The site on this DUF6968 domain-containing protein from Pseudoalteromonas poses a problem of mixed chemistry. A leucine sits on a short loop among polar side chains and backbone groups, so a binder must cover a hydrophobic spot while compensating its neighbours for the water they lose.

The target sequence: MILSEYVAINLSGEQNNMIIEVYSPEPDPLPGGDFRCKVRIQALNIDEFAYGVDALQAYCLSVKLLKIRLDEKQQEGWQFYFPGHLDHAIDFNDGYF

The starting antibody Fv: VH: QVQLQESGPGLVKPSETLSLTCTVSGFSEKDFLDHWVRQAPGKGLEWLGVINNNGITSYNTPFTSRLTISVDTSKNQFSLKLSSVTAADTAVYYCARFDPKYRFHWGQGTLVTVSS VL: EIVLTQSPDFQSVTPKEKVTITCRASQSVGNNLHWYQQKPDQSPKLLIKHASELVSGIPSRFSGSGSGTDFTLTINSLEAEDAATYYCQQSKGNQVTFGQGTKLEIK

Folding the sequences together gives this model.
Amino acid sequence: MILSEYVAINLSGEQNNMIIEVYSPEPDPLPGGDFRCKVRIQALNIDEFAYGVDALQAYCLSVKLLKIRLDEKQQEGWQFYFPGHLDHAIDFNDGYF
Amino acid sequence: QVQLQESGPGLVKPSETLSLTCTVSGFSEKDFLDHWVRQAPGKGLEWLGVINNNGITSYNTPFTSRLTISVDTSKNQFSLKLSSVTAADTAVYYCARFDPKYRFHWGQGTLVTVSS
Amino acid sequence: EIVLTQSPDFQSVTPKEKVTITCRASQSVGNNLHWYQQKPDQSPKLLIKHASELVSGIPSRFSGSGSGTDFTLTINSLEAEDAATYYCQQSKGNQVTFGQGTKLEIK
């Protein structure tokens, strides 16, 4: 499980502690031998699975899902920061994706 | 020292467009939220809307059809256009810039009167 | 829309007394509630951010408390210069609203 802590600020100036969680891939409970990987960011109401034919694919697709959801939140006006460093916004597309 | 200054006509005719510009000096951060707030004589504060440094806006619901907020980051300016004004739009108009460390910097306000 | 209701609307207060102003939100705003002071013919001035954080340069007689829906601004020993109108402001959900204001006068 990957867990990283950030600060998120929206258009109204709402400040939230933001934890990005990426869970270990697990077998999909539905028959078929597929795997799933959860991405959770509670502060942004993100709690979703990516699905793959095996554990590795589910994980890789979860990273793509994370990128898509963070990009969407930025287009809604969210900005992201390291805790204690509110003078320097994070560009997740530089060095993470 | 961050300073904000509202500029624009103090008198606007009914049905025309109210247009104001806020000029920001002394601000060096890349990220900001630029707000317009107004106050009718003897009344409370009324938030009009916000624009961030990427041009993304949110407007107070009653104003969504009449209000346009824009930003020009190269000039360190942001602006307000409020169309189809009536006497009810007479107010002191404030510009304000929010800093990510939650520091608001306010202009001094400018009275705009809507009258024939 | 999140409505902020302040209480009282008006209060006449003797210097050096403790003043309490409340703000109630129609839904939870967490700690995204802020307090402003506005003197006649002046811009609003931020006093308290995030419910309880005193802004640099603001006298320590000002304090804020609360979370969720119920918030309080306290002036522990009122000075004559504190005569003003006070507003709470919320910043949740890409909408900003202000309370209706509380006017403080000196007796």
């Amino acid at each position: 499980m990957i867990l990283s802590e950030y600060v998120a600020i929206n258009l109204s100036g709402e400040q939230n502690n933001m934890i990005i969680e990426v869970y270990s891939p697990e077998p999909d409970p539905l028959p078929g031998g597929d795997f799933r990987c959860k991405v959770r960011i509670q502060a942004l109401n993100i709690d979703e699975f990516a699905y793959g034919v095996d554990a590795l694919q589910a994980y890789c697709l979860s990273v793509k899902l994370l990128k898509i959801r963070l990009d969407e939140k930025q287009q809604e006006g969210w900005q992201f920061y390291f805790p204690g460093h509110l003078d320097h916004a994070i560009d997740f597309n530089d060095g993470y994706f | 020292q961050v300073q904000l200054q509202e500029s624009g006509p103090g008198l606007v005719k009914p049905s025309e467009t109210l247009s104001l510009t806020c000029t920001v000096s002394g601000f060096s951060e890349k990220d900001f939220l630029d707000h317009w707030v107004r106050q009718a004589p003897g009344k409370g504060l009324e938030w009009l809307g916000v624009i961030n440094n990427n041009g993304i806006t949110s407007y107070n619901t009653p104003f969504t059809s009449r209000l346009t907020i824009s930003v020009d980051t190269s000039k360190n300016q942001f602006s307000l256009k409020l169309s189809s004004v009536t006497a009810a739009d007479t107010a002191v108009y404030y510009c304000a810039r929010f800093d990510p460390k939650y520091r608001f910097h306010w202009g001094q306000g400018t009275l705009v009167t809507v009258s024939s | 829309e999140i409505v902020l209701t302040q209480s009282p609307d008006f209060q006449s207060v003797t210097p050096k007394e403790k003043v309490t102003i409340t703000c109630r939100a129609s839904q939870s705003v967490g700690n995204n509630l802020h307090w402003y002071q506005q003197k006649p013919d002046q811009s609003p001035k931020l006093l308290i951010k995030h419910a309880s954080e005193l802004v640099s340069g603001i006298p320590s007689r000002f304090s804020g408390s609360g979370s969720g829906t119920d918030f309080t601004l306290t002036i522990n020993s009122l000075e004559a210069e504190d005569a003003a109108t006070y507003y709470c402001q919320q910043s949740k959900g890409n909408q900003v609203t202000f309370g209706q204001g509380t006017k403080l006068e000196i007796k």

Nothing here is measured in a laboratory: structures and outcomes alike are computed. Binder residues carry H: (heavy) or L: (light) and are numbered sequentially along each chain; target residues have no prefix.

Initially, H:L33, H:V50, H:N52 and L:N94 surround the loop leucine, L11. CDR-L3 follows the target from there to E14, while H:D31 and H:P100 meet Y81 on another strand. Each round starts from the best design so far, and only improvements are carried forward.

## Round 1: H:N52L

H:N52L replaces a CDR-H2 asparagine that rests against L11. The variant looks like a far worse binder than the starting design in the prediction. It cannot be placed reliably on the target, so no contacts explain the loss; perhaps the amide helps shape its own loop.

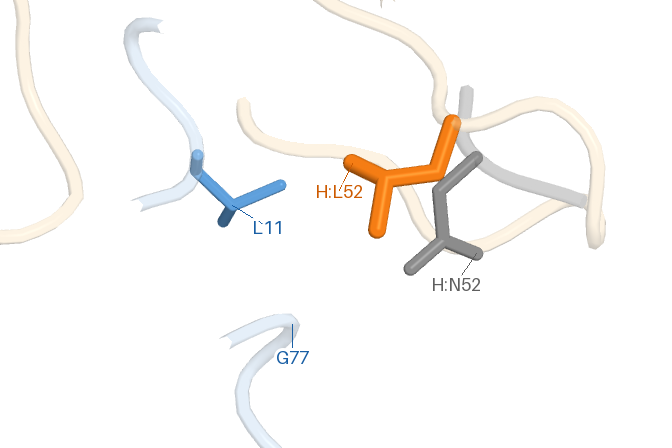
H:N52L near L11 and G77, with the old side chain gray, the new one orange and target residues blue. Dashes in these pictures mark polar contacts in a single prediction; a bond that most other predictions lack is treated as absent in the text.

## Round 2: H:L33Y and L:G93I

H:L33Y enlarges a CDR-H1 contact with L11, and L:G93I replaces a glycine whose backbone hydrogen-bonds to E14. Given both, the binder is predicted to bind worse. The tyrosine reaches I9 as well as L11 and bonds to Q79, while the isoleucine keeps the backbone bond. These contacts do not explain the decline.

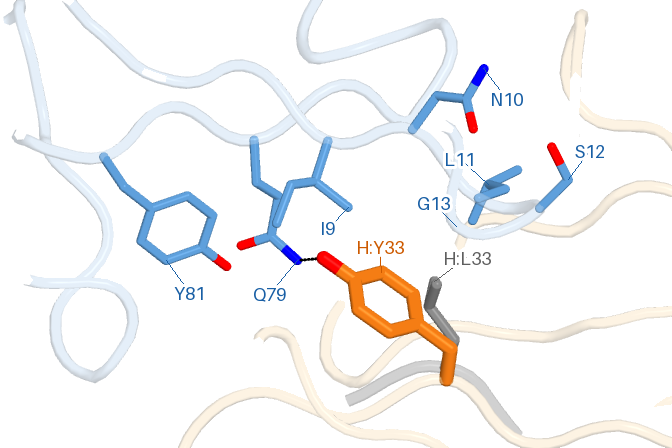
H:L33Y with I9, L11 and Q79.

## Round 3: H:E29D and L:N94D

H:E29D shortens a glutamate that grazes D87, and L:N94D puts a charge on a residue lying against L11. Computed binding is about on par with that of the starting design. H:D29 has no lasting contact, and L:D94 only brushes N10 and S12, suggesting that the lost contacts matter little at this stage.

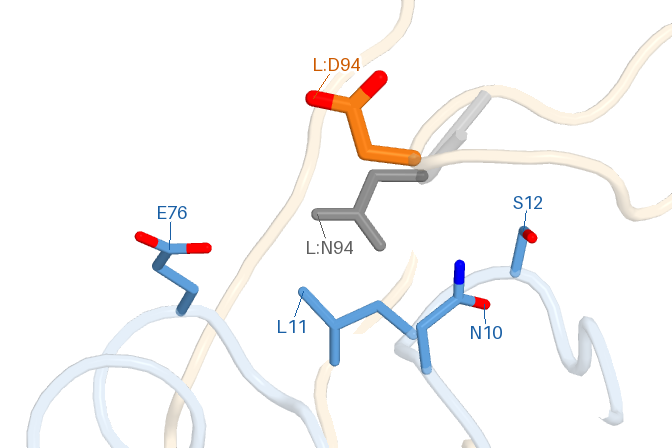
L:N94D beside N10, L11 and S12.

## Round 4: H:N54K and L:G93N

H:N54K alters a CDR-H2 residue at the fringe of Q74 and Q79, and L:G93N replaces the glycine bonded to E14. In the model, the pair seems to favor complex formation, and both are kept. Their own contacts are unchanged, but L:N94 gains a hydrogen bond to N10, and the L:Q95 backbone another to S12. Replacing a flexible glycine may steady CDR-L3, although this round cannot separate the mutations.

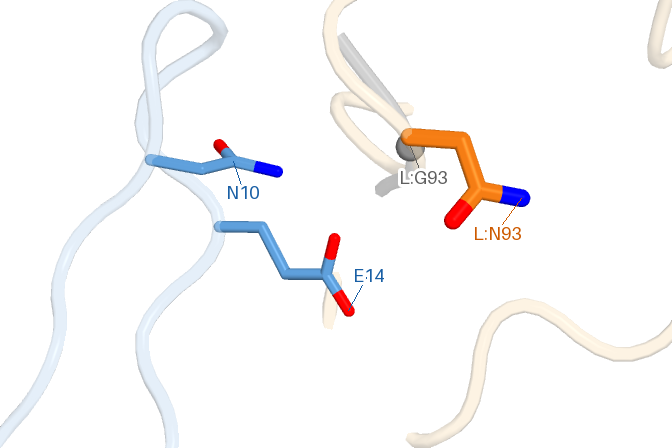
L:G93N with N10 and E14.

## Round 5: H:I56D and L:N94L

H:I56D replaces an isoleucine lying on Q75 and G77, while L:N94L removes an asparagine now bonded to N10, S12 and the L11 backbone. We would expect binding to be far weaker than for the best design so far. No dependable complex emerges. Burying a carboxylate and losing the amide could each be costly.

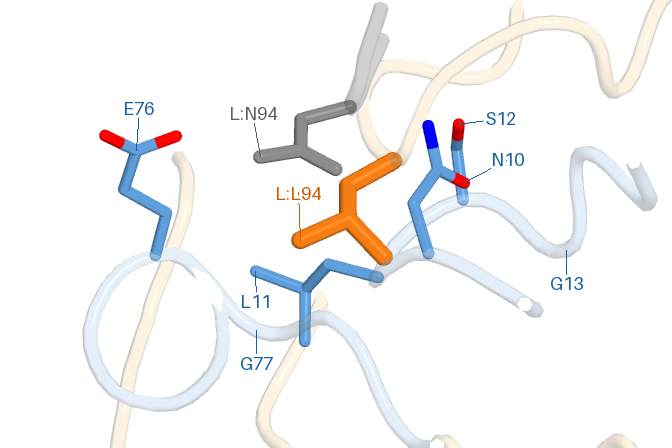
L:N94L laid onto the earlier design's pose, near N10, L11 and S12.

## Round 6: H:I56T and L:V96Q

H:I56T shrinks the same contact with Q75 and G77, and L:V96Q lengthens a valine that skims S12. As modelled, this looks like a worse binder. The glutamine bonds to the S12 backbone, but the threonine makes only glancing contacts. Lost nonpolar packing may outweigh the new bond.

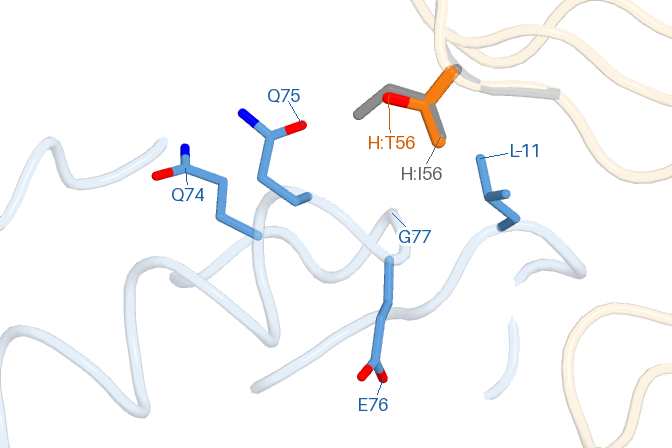
H:I56T near L11, Q75 and G77.

## Round 7: L:N32H

L:N32H changes a CDR-L1 asparagine that lies against E14 and bonds to the Q15 backbone. With this mutation the binder is expected to bind better, and it is carried forward. The histidine covers both E14 and Q15 and hydrogen-bonds to N16. A flat, polar ring plausibly suits this strand by offering surface and a bonding group together.

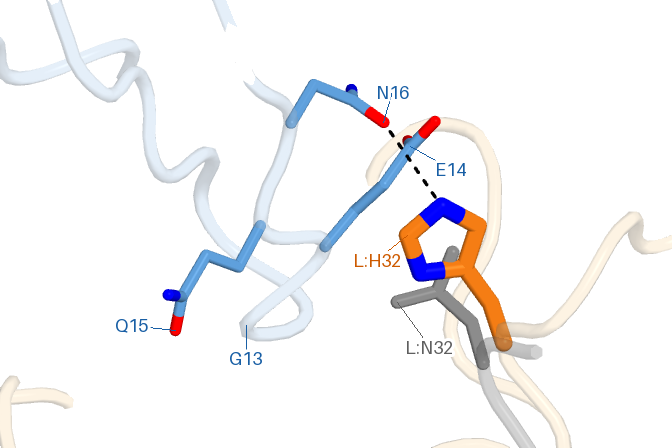
L:N32H with E14, Q15 and N16.

## Round 8: L:S91N and L:N94G

L:S91N enlarges a serine that holds S12, and L:N94G strips away a side chain engaging N10, L11 and E76. Predicted binding is roughly level with that of the best design so far, so neither is kept. L:N91 adds bonds to the backbone of S12 and G13, whereas L:G94 retains only its backbone bond to S12. A gain and a loss may be cancelling.

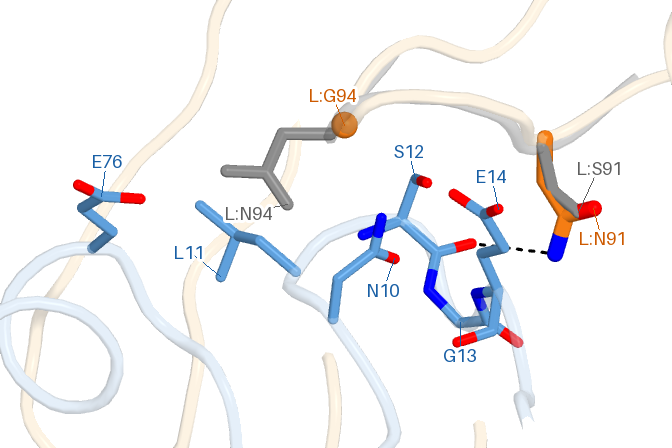
L:S91N and L:N94G along N10 to E14.

## Round 9: H:L33T and L:N94L

H:L33T trims a leucine touching L11, and L:N94L replaces the asparagine bonded along N10 to S12. Together they are predicted to strongly disfavor complex formation. Both new residues touch L11, but the hydrogen bonds of L:N94 vanish and H:P100 leaves Y81. New bonds from light-chain histidines to E14 apparently cannot compensate.

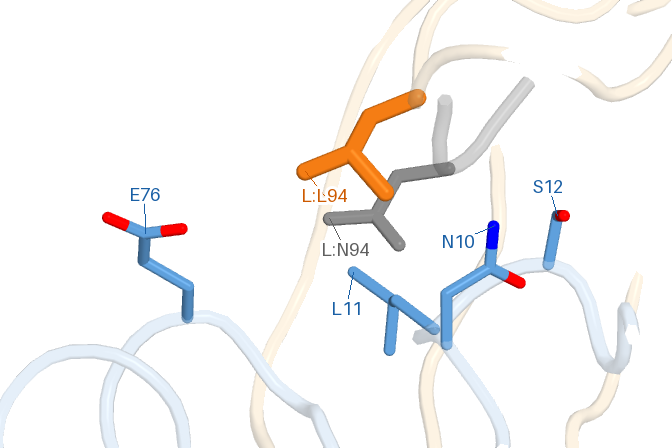
L:N94L near N10, L11, S12 and E76.

## Round 10: H:F104I and L:H32Q

H:F104I changes a CDR-H3 residue with no persistent target contact, and L:H32Q replaces the ring spanning E14 to N16. We would expect about the same binding, and the pair is not adopted. H:I104 stays out of contact, while the glutamine meets E14 and the Q15 backbone much as the original asparagine does. The contacts leave unclear why this carries no evident cost.

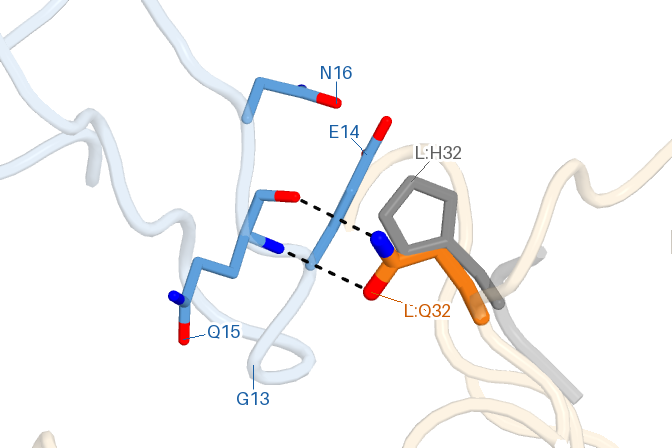
L:H32Q beside E14, Q15 and N16.

## Round 11: H:D31Y and H:V50W

H:D31Y replaces the aspartate bonded to Y81, and H:V50W enlarges a valine against L11. The variant looks, by prediction, like a far worse binder, and its position on the target is uncertain. Tryptophan may overfill the space around L11, or the bond to Y81 may be missed.

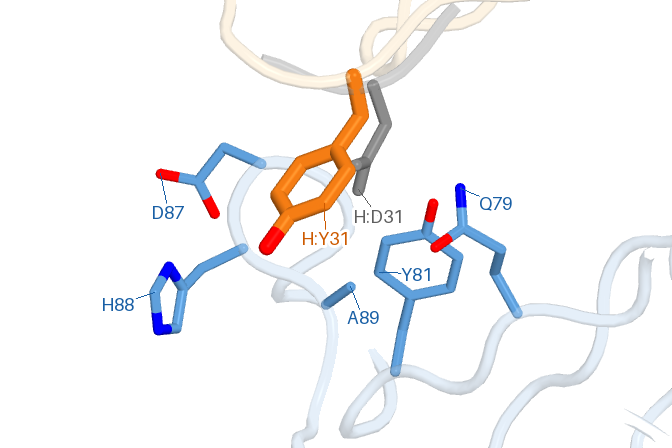
H:D31Y laid onto the earlier design's pose, near Q79, Y81 and D87.

## Round 12: L:H32R

L:H32R substitutes a long cation for the histidine contacting E14, Q15 and N16. Given arginine, the binder will likely bind worse, according to the model. It forms a salt bridge with E14 and bonds to N16 and the Q15 backbone, but L:K92 loses its own salt bridge and L:N93 its bond to E14. The arginine seems to displace existing partners of that glutamate.

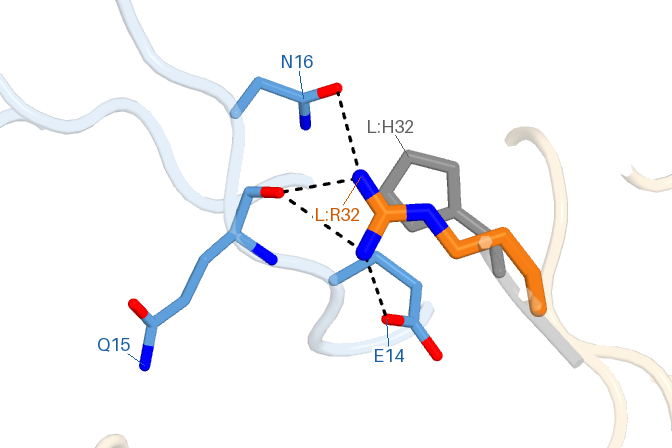
L:H32R with E14, Q15 and N16.

## Round 13: L:N93G

L:N93G restores glycine where the asparagine bonds to E14 through its backbone. Computed binding is far weaker than that of the best design so far. The glycine backbone reaches N10, S12 and E14, yet neighbouring L:N94 loses its hold on N10 and S12. This isolated reversal suggests that L:N93 works indirectly, by positioning its neighbour.

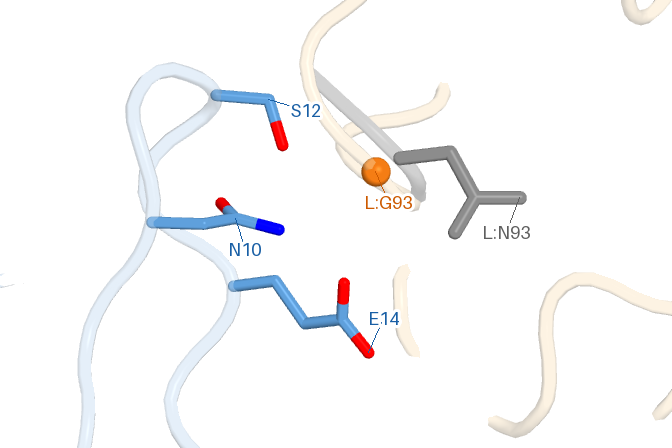
L:N93G near N10, S12 and E14.

## Round 14: H:F98L and L:S91N

H:F98L reduces a CDR-H3 ring lying on G13, and L:S91N again replaces the serine at S12. The modelled pair seems to favor complex formation, and both are retained. H:L98 scarcely reaches the target, L:N91 bonds to the S12 and G13 backbone, and H:D31 and H:K54 take over from H:N53 at Q79. With L:N94 present, the added backbone bonds may now be a net gain, though the leucine could also contribute.

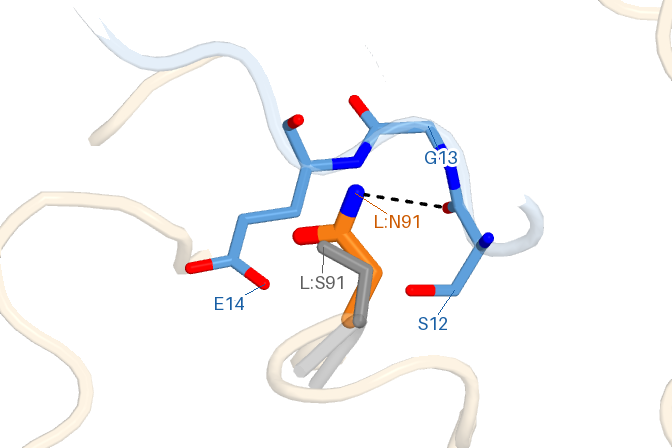
L:S91N with S12, G13 and E14.

## Round 15: H:T57M and L:N94I

H:T57M alters a threonine at the margin of L11, and L:N94I replaces the asparagine bonded along N10 to S12. We would expect weaker binding than for the best design so far. The methionine remains marginal, the isoleucine touches N10 and L11 without hydrogen bonds, and H:K54 releases Q79. Nonpolar contact appears a poor substitute for the amide.

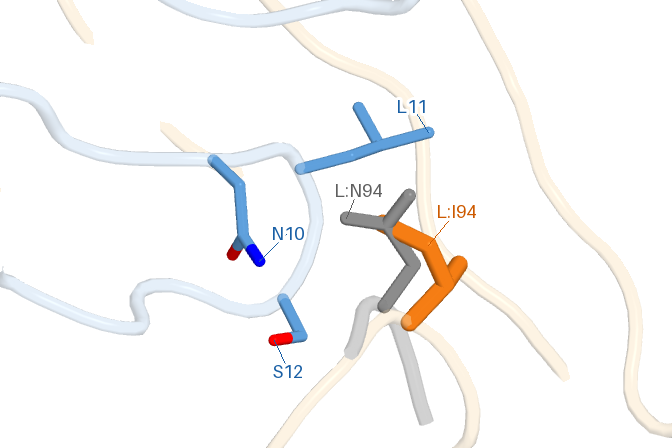
L:N94I beside N10, L11 and S12.

## Round 16: H:L33Y

H:L33Y, now alone, replaces the leucine against L11. The predicted result is a worse binder. The ring touches I9 and L11, but H:D31 and H:K54 lose Q79, and H:P100 loses L86. Its bulk probably shifts the heavy chain away from these partners.

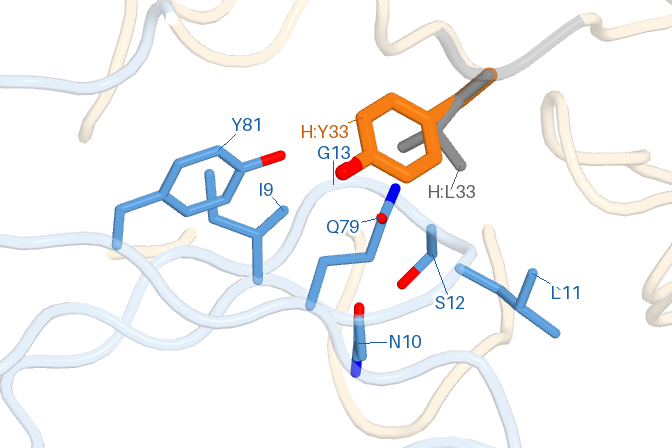
H:L33Y among I9, L11, Q79 and Y81.

## Round 17: H:L33I and H:Y102I

H:L33I moves the branch point of that L11 contact, and H:Y102I replaces a CDR-H3 tyrosine that grazes G13. With both, the binder is expected to bind far worse. H:I33 still meets L11, H:I102 brushes I9 and Q15, and Q79 passes from H:D31 and H:K54 back to H:N53. These modest shifts do not fully explain so large a loss.

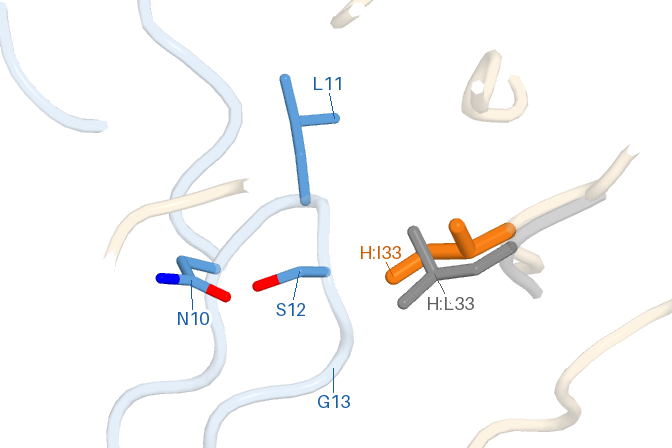
H:L33I near N10, L11 and S12.

## What the predictions favor

The best design overall comes from round 14 and carries H:N54K, H:F98L, L:N32H, L:S91N and L:G93N. It is predicted to bind far better than the start, with a confidently modelled interface.

Its sequence: VH: QVQLQESGPGLVKPSETLSLTCTVSGFSEKDFLDHWVRQAPGKGLEWLGVINNKGITSYNTPFTSRLTISVDTSKNQFSLKLSSVTAADTAVYYCARLDPKYRFHWGQGTLVTVSS VL: EIVLTQSPDFQSVTPKEKVTITCRASQSVGNHLHWYQQKPDQSPKLLIKHASELVSGIPSRFSGSGSGTDFTLTINSLEAEDAATYYCQQNKNNQVTFGQGTKLEIK

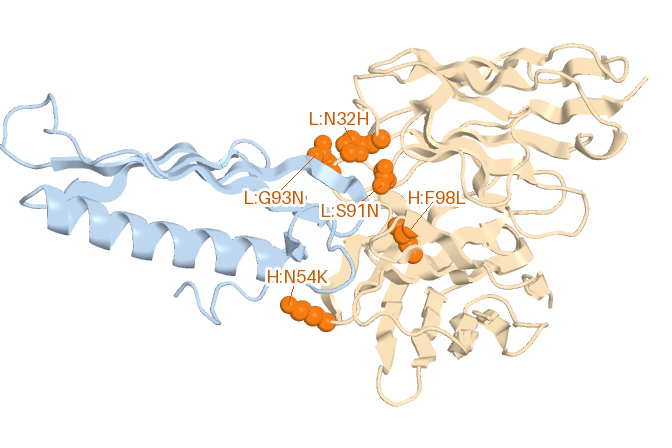
The final complex, with the target pale blue, the binder pale orange and side chains that differ from the start as orange spheres.

The predictions favor a close-fitting enclosure for L11, made of aliphatic H:L33, H:V50 and H:I56 with polar H:N52 and H:S58. Around it they favor neutral amides: L:N91 and L:N94 to hydrogen-bond along N10 to G13, and L:N93, apparently to hold CDR-L3 in shape. Histidine at L:32 suits E14 to N16, with glutamine seemingly tolerated, while L:K92 supplies the charge for E14. H:D31, H:K54 and H:P100 cover the patch formed by Q79, Y81 and L86.

They disfavor large aromatics beside L11, leucine at H:52, glycine at L:93 and a competing arginine at L:32. Hydrophobic residues at L:94 and polar ones at H:56 also fare poorly, though only paired mutations test them. An added contact seems most useful when the surrounding hydrogen-bond network largely survives it.